The starting design was a 115-residue nanobody that sat with all three CDRs against a largely helical face of its target, the carrier domain of peramine synthetase ppzA from Metarhizium majus. All structures and binding effects described here were computed, not measured.

Target sequence: QPLTGMERLLCDVWSKVLRLERRTIGPESNFFHLGGDSIAAMKSVGEARKSGIKVAVADVFRHPSLQDLSRQSRYIE

Starting nanobody: QLQLVESGGGLVQAGGSMRLSCAASRNIELFEVGWHRQAPGKQRELVAKIVTDSTRYADSVKGRFTISRDNTKNTVYLQMNSLKVEDTAVYYCAAIDVLEQRFYWGQGTQVTVSS

Numbering is sequential along each chain and follows no antibody scheme. The target's F61 was surrounded by binder residues L30 from CDR1, V51 and T52 from CDR2, and V98 from CDR3. CDR2 also covered the target's F32 and hydrogen-bonded to its H33. The target's D37 formed a salt bridge with binder K49 but also lay near the like charge of binder E32, which hydrogen-bonded to target S38. In CDR3, L99 and Q101 rested on the target's A58 and M42, respectively.

With V98T applied in the first design, predicted binding was greatly reduced. The valine had lain against the target's V57 and F61, whereas the threonine variant could not be placed reliably on the target. Threonine is nearly the same shape as valine, so the likely cost was putting a hydroxyl into a nonpolar contact.

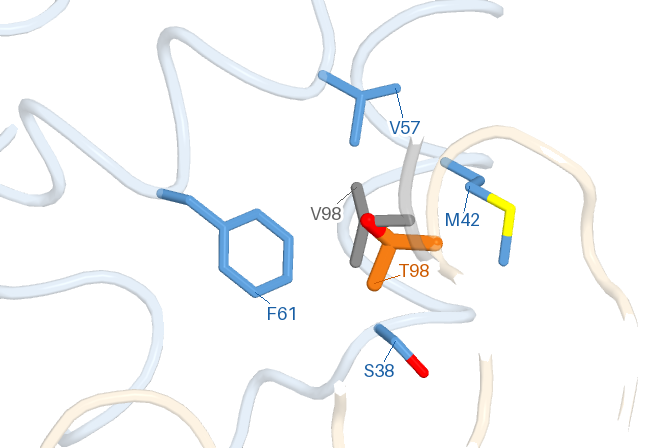
V98T, with the old side chain in gray, the new one in orange, and target residues S38, M42, V57 and F61 in blue. Only one of the repeated predictions is pictured each time, with dashes for its possible hydrogen bonds; the description keeps to bonds found in a majority of the models.

F31M, in CDR1, was predicted to be favorable for binding, and this design became the incumbent. The phenylalanine had made no lasting contact with the target, and the methionine only grazed its F61. Elsewhere, binder V98 gained contact with target M42, while binder R56 lost its hydrogen bond to the backbone of target G35. The benefit may have been indirect, through a small change in how the loops settled.

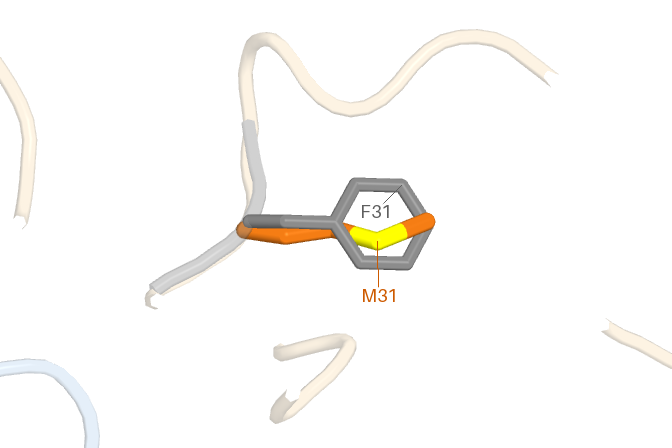
F31M, with no target residue near enough to be drawn.

When V98P was assessed, the modelled binder fell far short of the incumbent. Valine had reached the target's S38, M42, V57 and F61, but proline kept only F61, and the binder's L30 and T52 lost their hold on that ring. Proline constrains the backbone and may have reshaped CDR3 enough to disturb the neighboring loops.

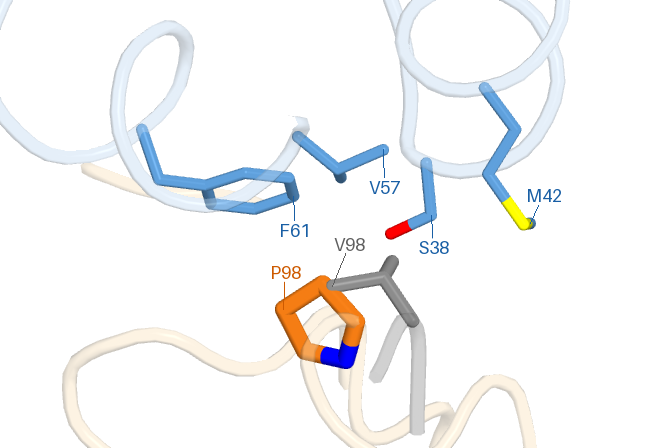
V98P beside target residues S38, M42, V57 and F61.

With V51F in place, the binder was predicted to underperform the incumbent by a wide margin. This CDR2 valine had nestled against the target's F32 and F61, and the variant had no convincing bound arrangement. Another aromatic ring was probably more than that space could hold, however well it suited the chemistry.

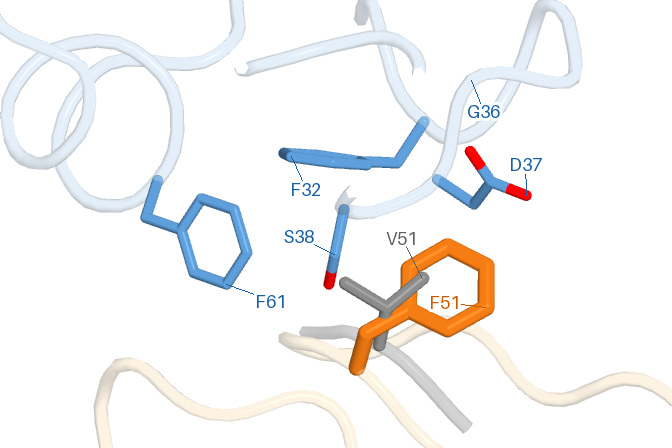
V51F among target residues F32, G36, D37, S38 and F61.

By the model's reckoning, the L99R variant was a much weaker binder than the incumbent. The CDR3 leucine had only brushed the target's V57, yet with arginine no dependable complex emerged. So light a contact hardly explains the loss, though a charge may be unwelcome beside this nonpolar patch.

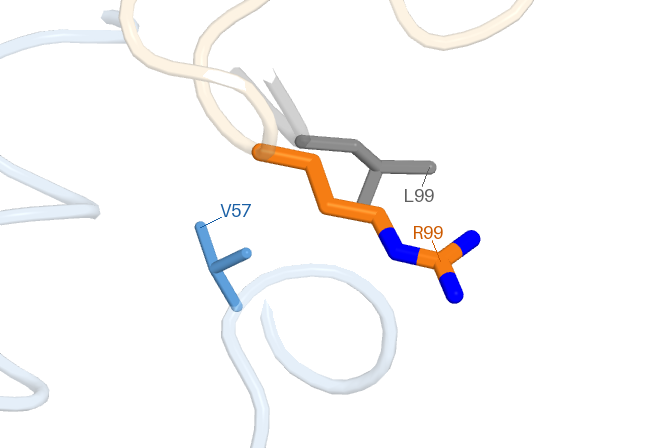
L99R laid onto the earlier design's pose, with target V57.

The S54Y variant's predicted affinity seemed about the same as the incumbent's, so serine stayed. In CDR2, it had leaned on the target's F32 and hydrogen-bonded to that residue's backbone. Tyrosine gave up the bond but touched both F32 and H33 of the target, perhaps an even trade.

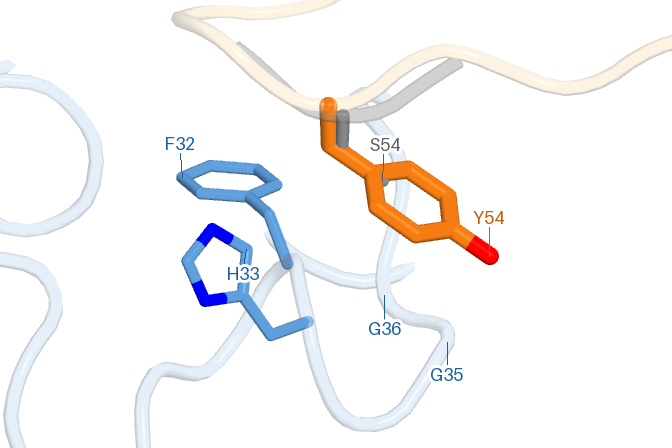
S54Y with target residues F32, H33, G35 and G36.

With S54R applied, computed binding was reduced. Like tyrosine, arginine lost the backbone hydrogen bond and lay against the target's F32 and H33, so the contacts do not distinguish the two. A flexible, charged chain may have repaid the lost bond less well than an aromatic ring.

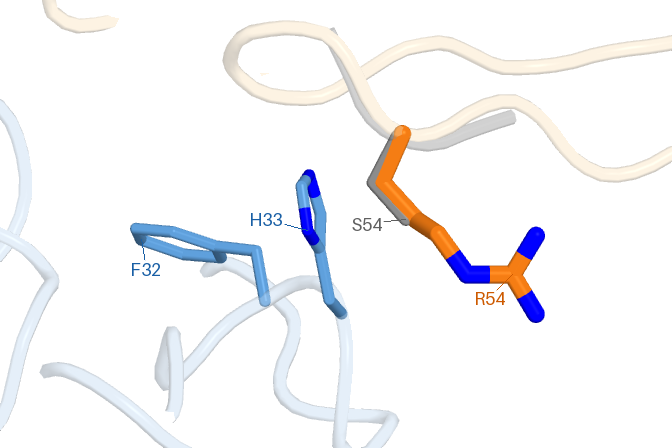
S54R next to target residues F32 and H33.

V33L was favorable for predicted binding and was carried forward alongside F31M. Neither valine nor leucine at this CDR1 position kept up any contact with the target, so the interface offers no explanation. The larger side chain might have improved the nanobody's own packing beneath its binding loops.

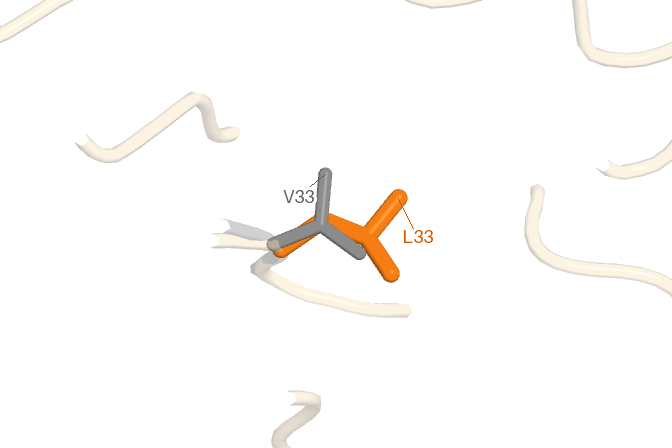
V33L, with no target residue within drawing distance.

On assessment, the L99E design was predicted to perform far below the new incumbent. Leucine had skimmed the target's V57 and A58, and glutamate left the binder without a well-defined position. Both signs of charge had now fared badly here, which suggests that leucine's nonpolar character mattered, either to the interface or to the shape of CDR3.

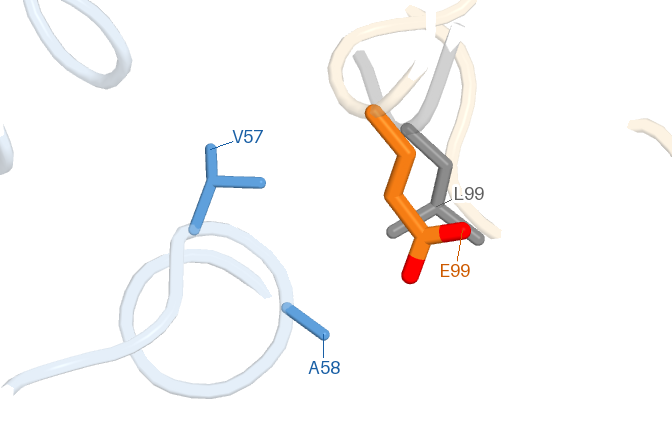
L99E superimposed on the earlier design's pose, with target V57 and A58.

With S54A in place, the modelled binder outperformed the incumbent and replaced it. Alanine stayed against the target's F32 without the backbone hydrogen bond, and binder L30 picked up contact with target R62. The bond was apparently dispensable, and a small nonpolar group may have let the binder sit more comfortably.

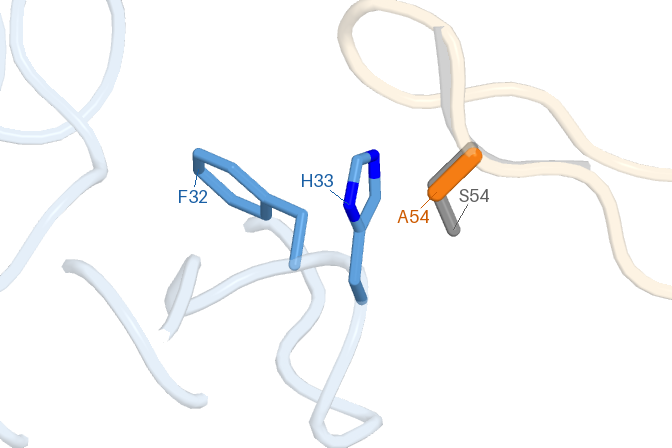
S54A alongside target residues F32 and H33.

The model judged the D53F variant a far weaker binder than the incumbent. The CDR2 aspartate had both touched and hydrogen-bonded to the target's H33, while phenylalanine found no stable partner. A specific polar interaction seems to have been lost with nothing in return.

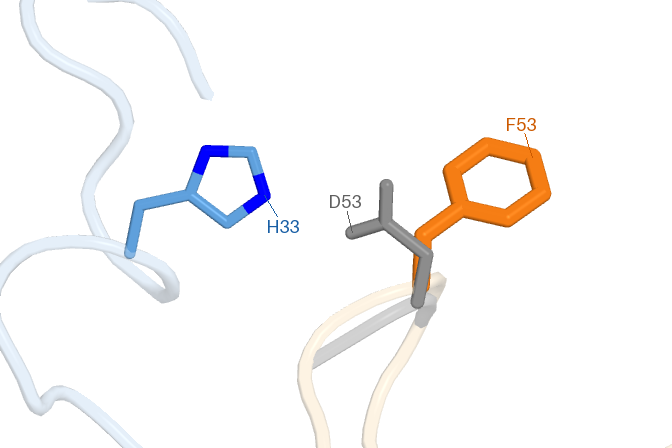
D53F with target residue H33.

The K49Y variant's expected affinity was far lower than the incumbent's. The substitution removed the salt bridge from CDR2 to the target's D37, and no trustworthy binding mode remained. Lysine may have served twice, pairing with that aspartate and easing its repulsion from the binder's E32. A neutral tyrosine could not supply the charge for either job.

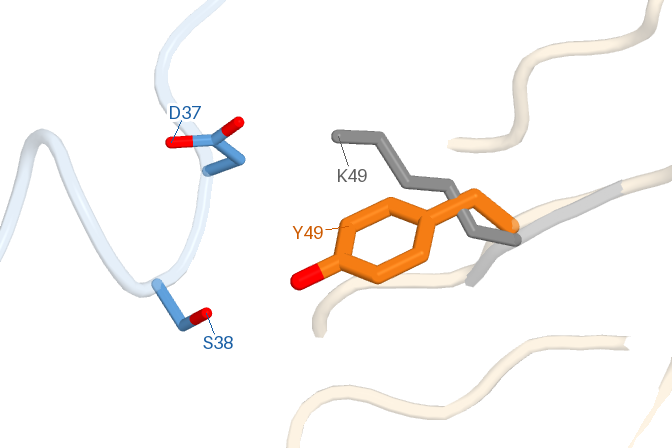
K49Y overlaid on the earlier design's pose, with target D37 and S38.

With L30F applied, predicted binding was roughly maintained, and the incumbent stood. Phenylalanine met the same target residues as the CDR1 leucine, A58, F61 and R62, although binder V51 lost contact with target D37. The site appeared to have room for a larger hydrophobic group without rewarding it.

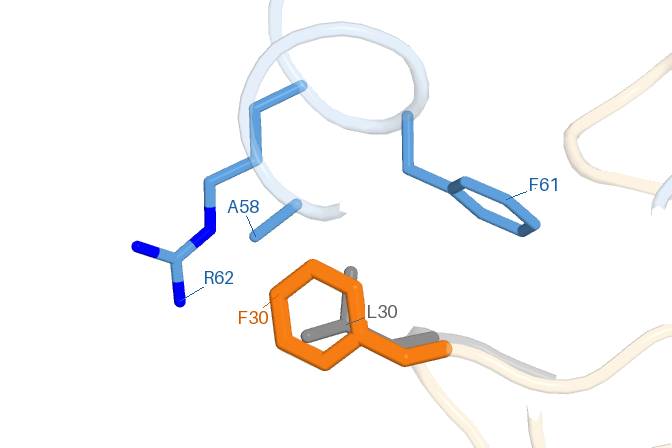
L30F beside target residues A58, F61 and R62.

Q101S was essentially neutral for computed binding and was not kept. The CDR3 glutamine had rested on the target's M42, which the shorter serine scarcely reached. That contact probably contributed little.

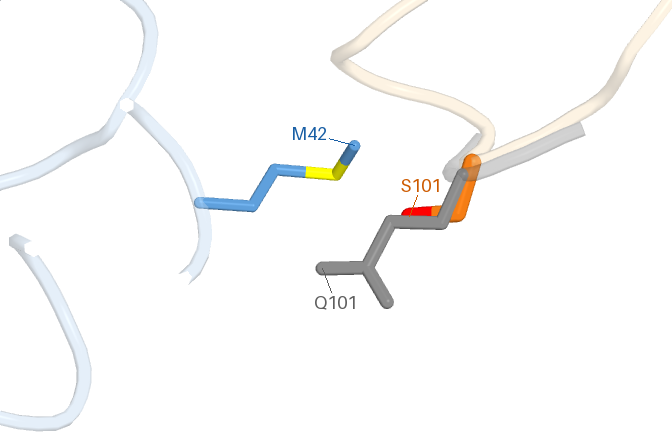
Q101S with target residue M42.

When A54L was assessed, the binder greatly underperformed the incumbent in the prediction. Alanine had touched only the target's F32, and leucine added its H33, as tyrosine and arginine had. None of the three larger residues brought a gain, but size alone cannot be the reason, since tyrosine had matched serine. Leucine's branched shape may have fitted especially poorly.

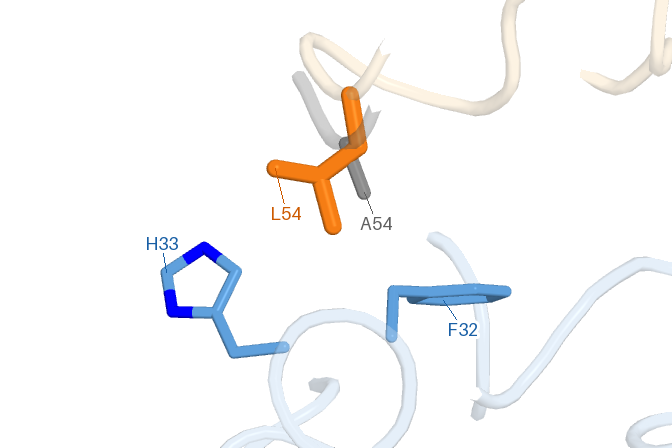
A54L next to target residues F32 and H33.

With L30E in place, the binder was predicted to trail far behind the incumbent. Leucine had covered the target's A58, F61 and R62, and the glutamate variant could not be positioned with any certainty. Pairing with the target's arginine might have seemed plausible, but since phenylalanine was tolerated, the position more likely needed a nonpolar surface.

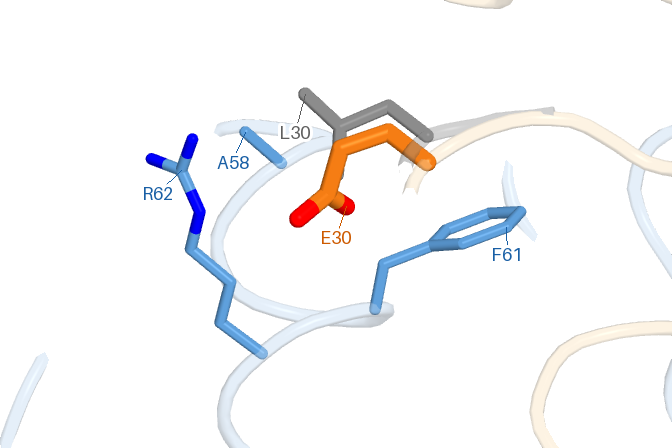
L30E laid onto the earlier design's pose, with target A58, F61 and R62.

The best design overall carried F31M, V33L and S54A, and was predicted to bind far better than the starting nanobody.

Final sequence: QLQLVESGGGLVQAGGSMRLSCAASRNIELMELGWHRQAPGKQRELVAKIVTDATRYADSVKGRFTISRDNTKNTVYLQMNSLKVEDTAVYYCAAIDVLEQRFYWGQGTQVTVSS

Its interface was modelled with confidence and included a salt bridge from binder E29 to target R62. Of the three substituted residues, only A54 lay firmly against the target.

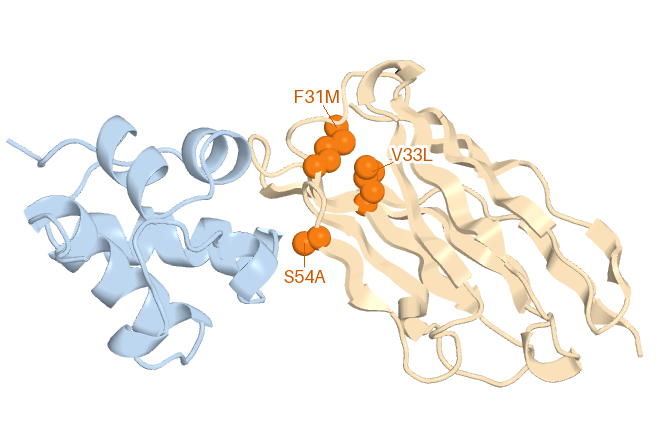
The whole final complex, with the target in pale blue, the binder in pale orange, and side chains that differ from the start as orange spheres.

For this target, the predictions favored nonpolar cover over its F32, V57, A58 and F61. On the binder, that meant leucine or phenylalanine at 30, compact valines at 51 and 98, and leucine nearby at 99. They also favored keeping two polar anchors, binder K49 to target D37 and binder D53 to target H33. The binder's E29, E32 and T52 made contacts too but were never varied. Alanine did best at 54, methionine at 31 and leucine at 33 seemed to help indirectly, and 101 tolerated a shorter side chain. The substitutions to avoid were a charge at 99, glutamate at 30, threonine or proline at 98, arginine or leucine at 54, and aromatic rings at 49, 51 or 53.